User: What surface does this nanobody cover on its target, a YCII-related domain-containing protein from Actinomycetes?

Target: MKYLVMVQGTQADYASQRGDATAQPPLWTEEEIQAMFAHMGAINDDLSESGELVDMNGLLEPAKARLVSRGADGEVVITDGPYGETKEVMAGYWVVDCASLDRVTEIAARVTACPVPKGAPEYPVVIRPIGDGGGDV

Starting nanobody: QVQLQESGGGLVQPGGSLRLSCIASGRTDGIDILGWFRQVPGKERTFVSGIYTDDDDTYYVNSVKGRFTISRDRAKNTVYLQMNSLKPEDTAVYYCAAADYSKWKIYWGQGTQVTVSS

Expert: It covers a patch of helices, strands and loops, with both hydrophobic and charged side chains. All structures here, and all verdicts on whether binding rises, falls or holds, are computed rather than measured. Numbering runs sequentially along each chain, not by an antibody scheme.

User: What does A99R do in the binder's CDR3?

Expert: It is predicted to be beneficial. Alanine has no steady contact, whereas arginine reaches target I33 and F37, probably using its long hydrocarbon stem. The pose also shifts, bringing binder Y52 onto target R18, so the gain may not be purely local. This becomes the best design so far.

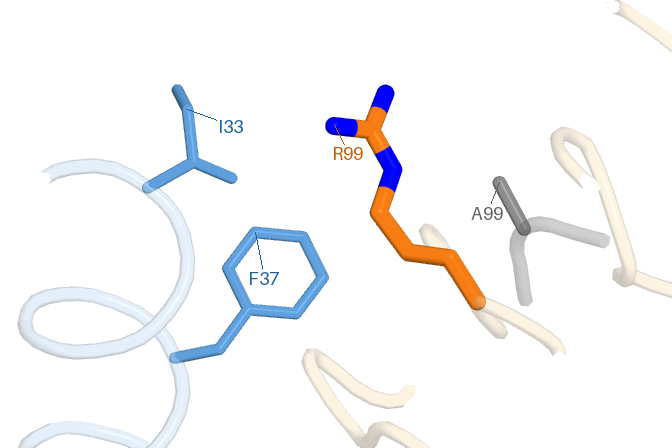
A99R beside target I33 and F37, with the old side chain gray, the new one orange and target residues blue. In every panel, a dashed line is a polar contact in that particular model; some don't hold up in repeat predictions, and the text doesn't count them.

User: What about S102D in the same loop?

Expert: The mutation is predicted to be strongly deleterious. Serine makes a backbone-to-backbone hydrogen bond with target G58. With aspartate, the binder finds no reliable placement, perhaps because a carboxylate sits poorly beside backbone carbonyls.

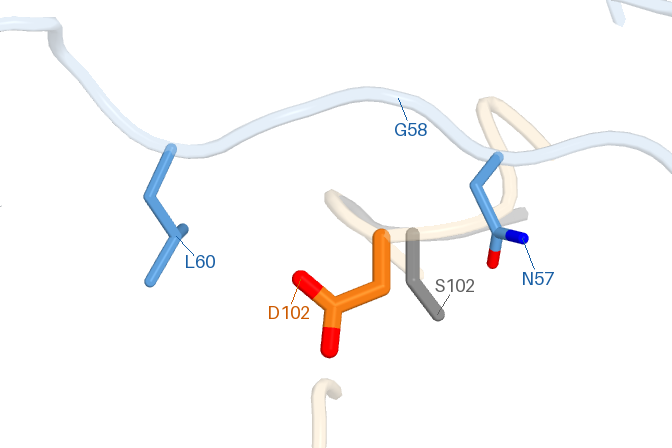
S102D with target N57, G58 and L60.

User: And its neighbor, K103W?

Expert: This too is predicted to be strongly deleterious. Lysine hydrogen-bonds to the backbone of target M56, which a rigid indole may be unable to reach. The new binding mode is too uncertain to interpret.

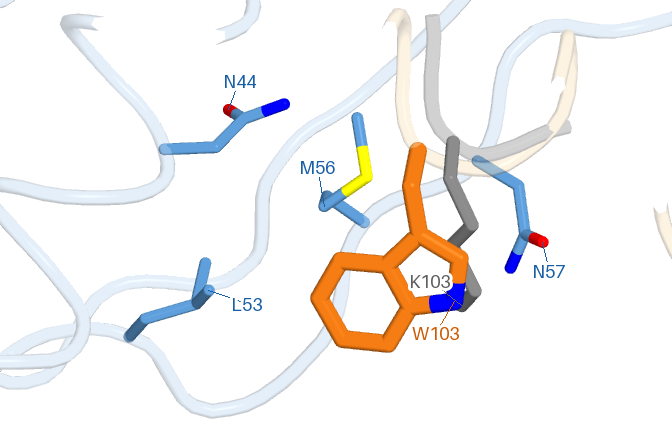
K103W with target N44, M56 and N57.

User: How does Y52A fare in CDR2?

Expert: It is predicted to be highly deleterious. Tyrosine lies against target R18, and alanine yields no trustworthy pose. An aromatic face suits arginine's flat, charged group, so losing it is a plausible cause.

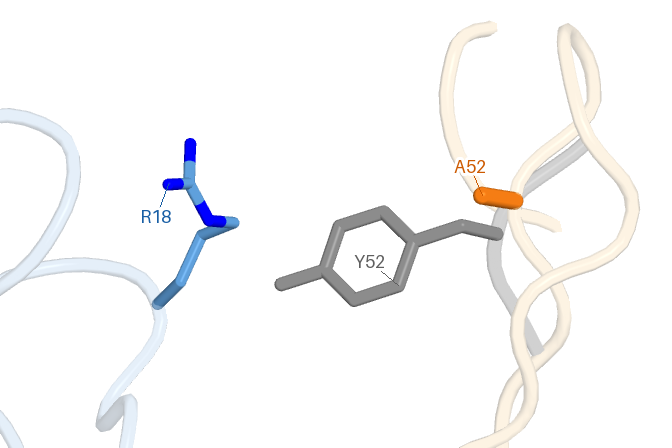
Y52A with target R18.

User: What happens with Y101F in CDR3?

Expert: The effect is predicted to be neutral. Tyrosine touches target Y14, F37, G58 and L59, while phenylalanine keeps only the last two. The hydroxyl seems dispensable, but the best design so far keeps tyrosine.

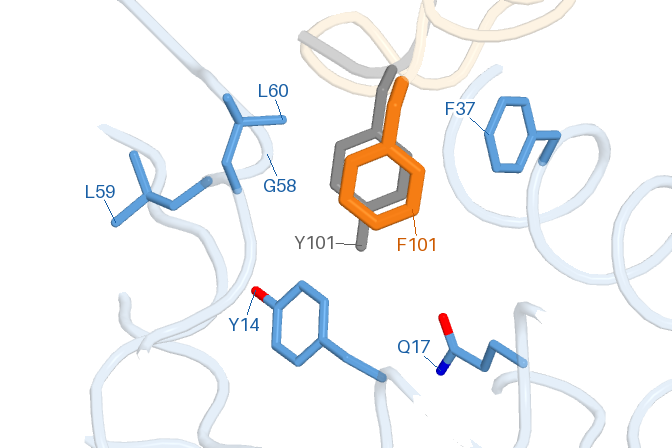
Y101F with target Y14, F37, G58 and L59.

User: What about S102H?

Expert: Histidine is predicted to be strongly deleterious. Serine's backbone bond to target G58 gives way to an unresolved pose, and the contacts do not reveal why.

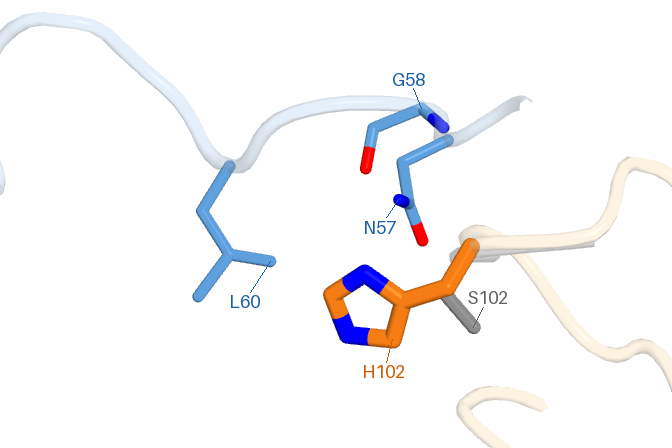
S102H with target N57, G58 and L60.

User: And Y52N+D100I, spanning CDR2 and CDR3?

Expert: The pair is predicted to be severely deleterious. Originally the tyrosine rests on target R18 and the aspartate only grazes target F37; afterwards, no dependable complex emerges. Losing the ring would fit Y52A, but neither mutation is isolated.

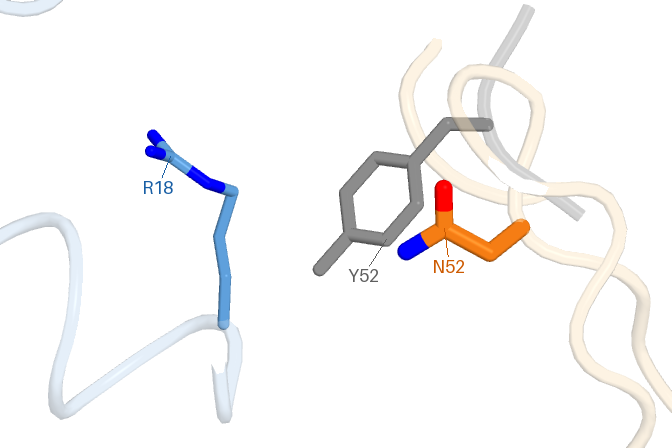
Y52N with target R18.

User: What does W104F do in CDR3?

Expert: It is predicted to be neutral and is not kept. Tryptophan nestles among target V7, F37, M40, M56, N57, G58, G92 and W94. Phenylalanine retains F37, M40, M56 and G58, suggesting that a smaller ring covers the essential part of this largely hydrophobic pocket.

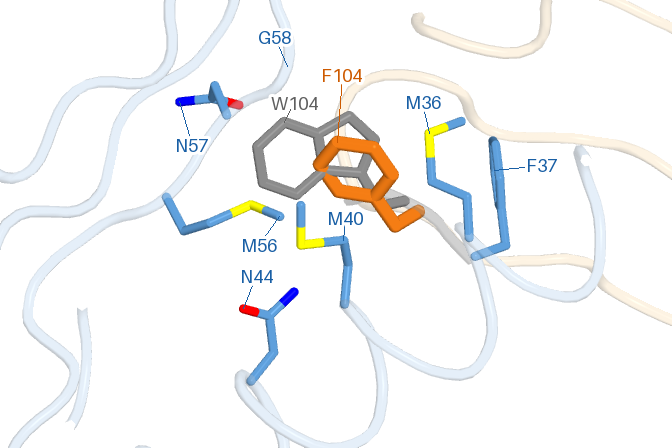
W104F with target F37, M40, M56 and G58.

User: How about Y59K+K105R, in CDR2 and CDR3?

Expert: Together they are predicted to be beneficial, giving a new best design so far. At binder position 59, tyrosine's packing and hydrogen bond with target E30 become a salt bridge, plus a hydrogen bond to the target R18 backbone. At 105, a glancing contact with target F37 becomes a salt bridge to target D45. Binder R99 also pairs with target E30. Charge matching probably helps, though this design cannot divide the credit.

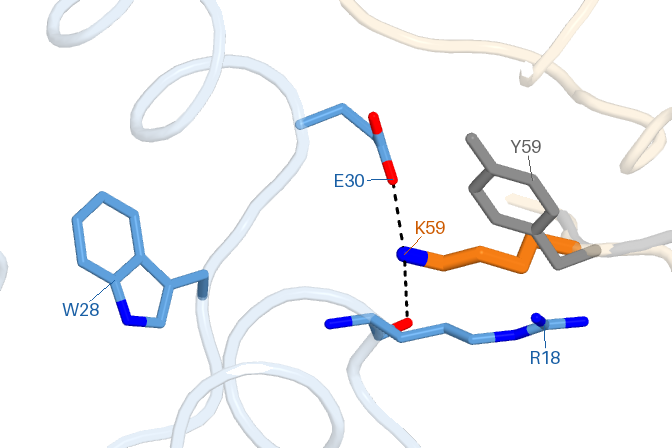
Y59K with target R18, W28 and E30.

User: What about I106S in CDR3?

Expert: Serine is predicted to be beneficial and joins the best design so far. Isoleucine packs against target Q34, whereas serine hydrogen-bonds to it, which plausibly suits the amide better. The binder's framework F37 also settles against that glutamine, while binder Y101 loses some packing.

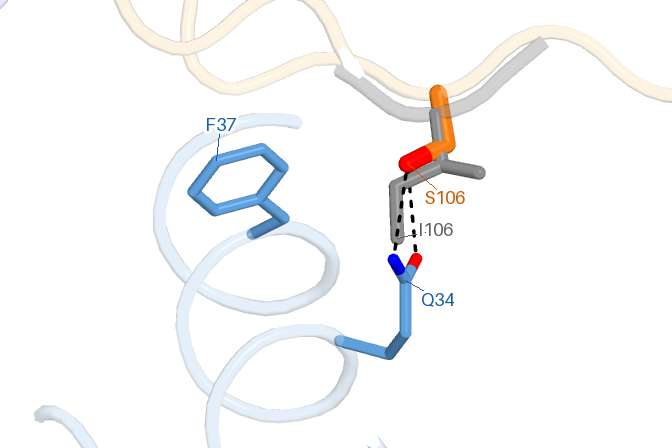
I106S with target Q34 and F37.

User: And Y101D+R105P?

Expert: This combination is predicted to be strongly deleterious. Tyrosine's hydrogen bond to target Q17, its packing on target F37 and arginine's bridge to target D45 give way to no credible pose. A charge beside a hydrophobic ring or a proline constraining the loop could be responsible.

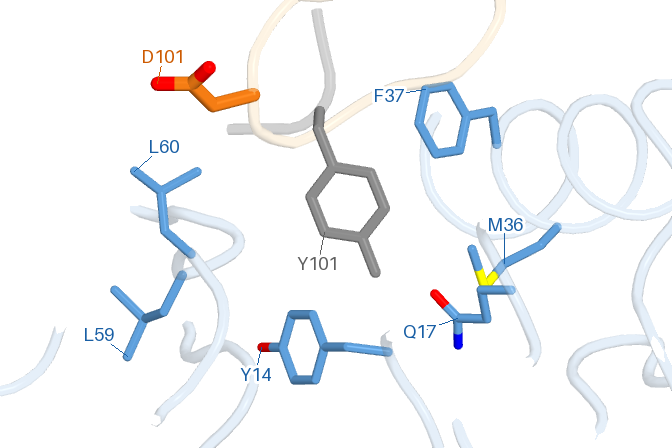
Y101D laid onto the earlier design's pose, with target Y14, Q17 and F37.

User: What if K59Y restores the original tyrosine?

Expert: The reversal is predicted to be highly deleterious. Tyrosine still packs and hydrogen-bonds with target E30, but lacks the salt bridge and the bond to the target R18 backbone. This isolates the lysine's value, which probably lies in linking those two sites.

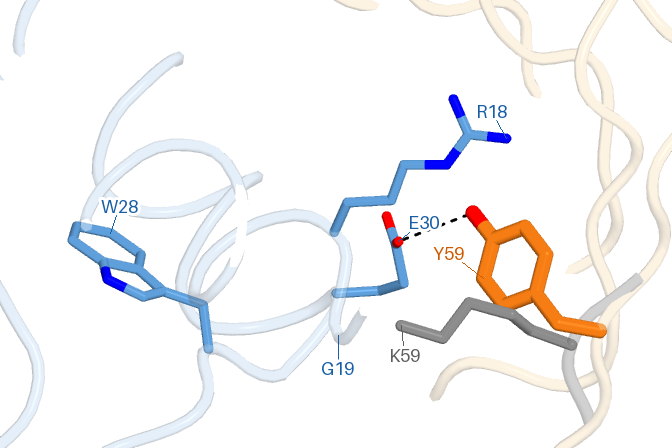
K59Y with target R18, W28 and E30.

User: How does Y101H+R105H compare?

Expert: It is predicted to be neutral, so nothing is carried forward. Binder position 101 trades target Q17 and F37 for packing on G58 and a hydrogen bond to the L59 backbone. Position 105 loses its bridge to target D45 and merely brushes target F37. That bridge may be optional, or the new contacts may compensate.

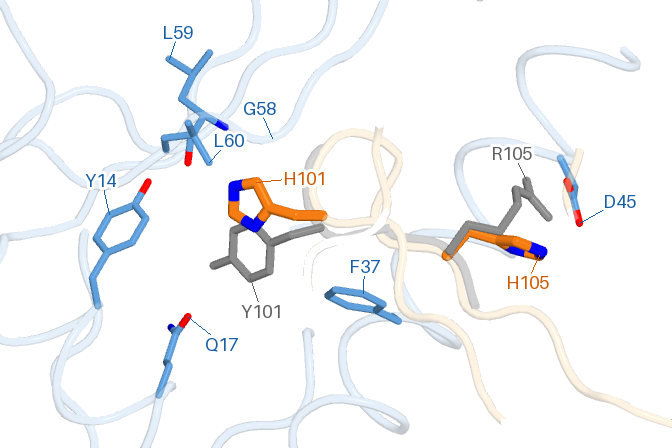
Y101H+R105H with target Q17, F37, D45, G58 and L59.

User: What does S102K do?

Expert: Lysine is predicted to be neutral and is not adopted. Like serine, it makes the backbone bond to target G58. Size alone therefore seems unlikely to explain the aspartate and histidine results, although those came from an earlier design.

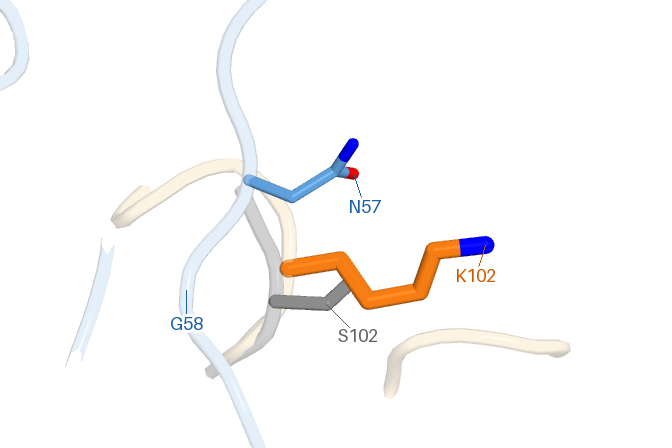
S102K with target N57 and G58.

User: And Y52S+W104F?

Expert: These are predicted to be strongly deleterious together. Serine loses tyrosine's packing and hydrogen bond with target R18, and binder D55 loses its salt bridge there. Phenylalanine again fills less of the pocket. Since W104F alone is predicted to be neutral in an earlier design, Y52S is the likelier cause.

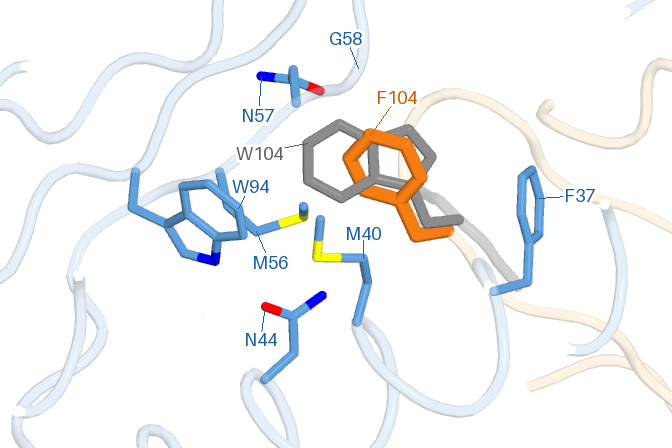
W104F with target F37, M40, M56 and W94.

User: What about R99F+S106Q?

Expert: The pair is predicted to be deleterious. Phenylalanine lies against target Q34 and F37, giving up arginine's bridge to target E30 and contact with I33. Glutamine replaces serine's hydrogen bond to target Q34 with only faint contacts. Either polar loss could matter.

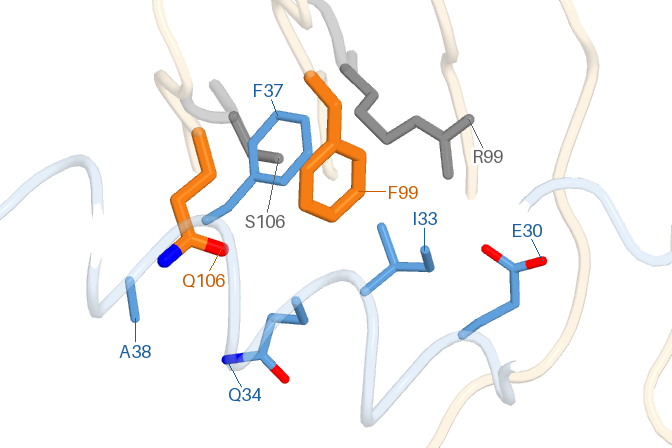
R99F+S106Q with target E30, I33, Q34 and F37.

User: How does Y101N fare?

Expert: It is predicted to be neutral, so tyrosine stays. Asparagine loses the hydrogen bond to target Q17 but still touches target F37, suggesting that a ring is unnecessary here.

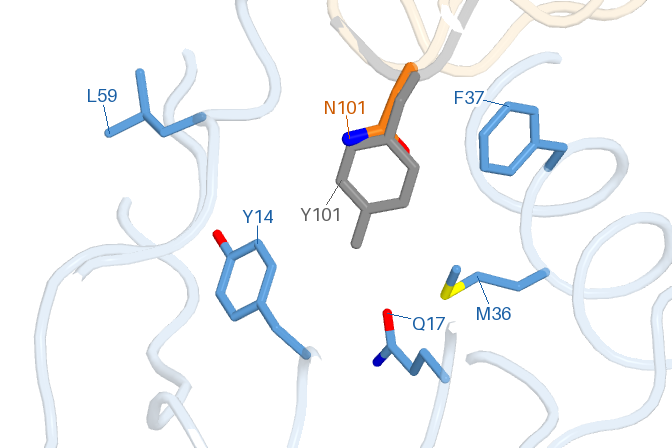
Y101N with target Y14, Q17 and F37.

User: And D55S in CDR2?

Expert: This is also predicted to be neutral and is not kept. Aspartate forms a salt bridge with target R18, which serine scarcely reaches. Binder D54 and D57 also pair with that arginine, perhaps making D55 redundant.

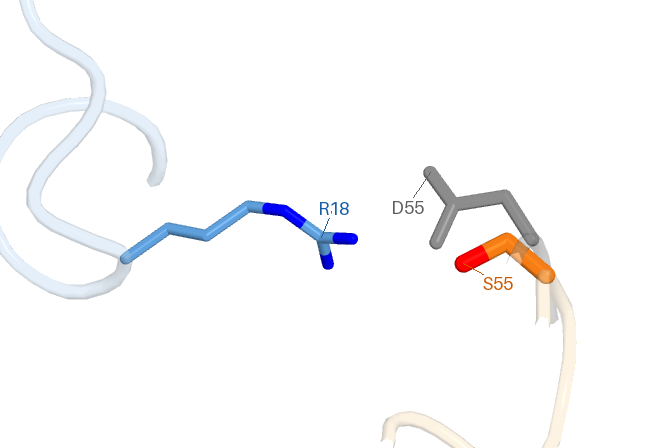
D55S with target R18.

User: Which design is best overall?

Expert: The one carrying Y59K+A99R+K105R+I106S, which is predicted to be far better than the start and has a confidently modelled interface.

Final nanobody: QVQLQESGGGLVQPGGSLRLSCIASGRTDGIDILGWFRQVPGKERTFVSGIYTDDDDTKYVNSVKGRFTISRDRAKNTVYLQMNSLKPEDTAVYYCAARDYSKWRSYWGQGTQVTVSS

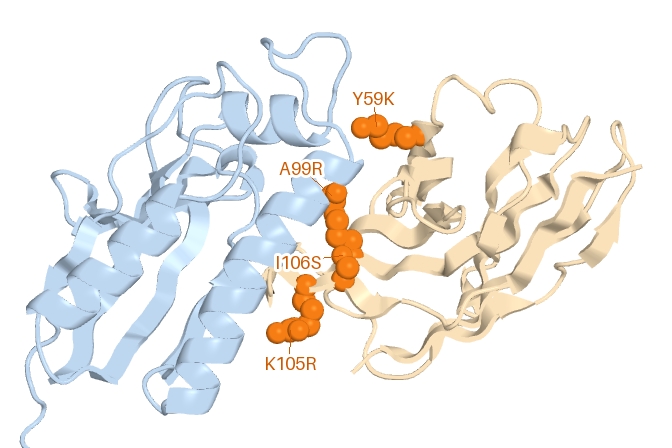
The whole final complex, with the target pale blue, the binder pale orange and side chains that differ from the start as orange spheres.

User: What does this target want from a binder?

Expert: The predictions favor tyrosine at binder position 52, with acidic neighbors, around target R18. They favor lysine at 59 and arginine at 99 facing target E30, and a small hydrogen-bonding residue at 106 for target Q34.

Along target M56 to G58, they favor serine or lysine at binder position 102, lysine at 103 and an aromatic ring at 104, reaching into the pocket by target F37 and M40. Binder position 101 accepts several uncharged side chains, and the salt bridges from 55 and 105 appear less critical.

They argue against shrinking binder Y52, returning to tyrosine at 59, and placing aspartate or histidine at 102 or tryptophan at 103. Y101D+R105P and R99F+S106Q are also disfavored, though only as pairs.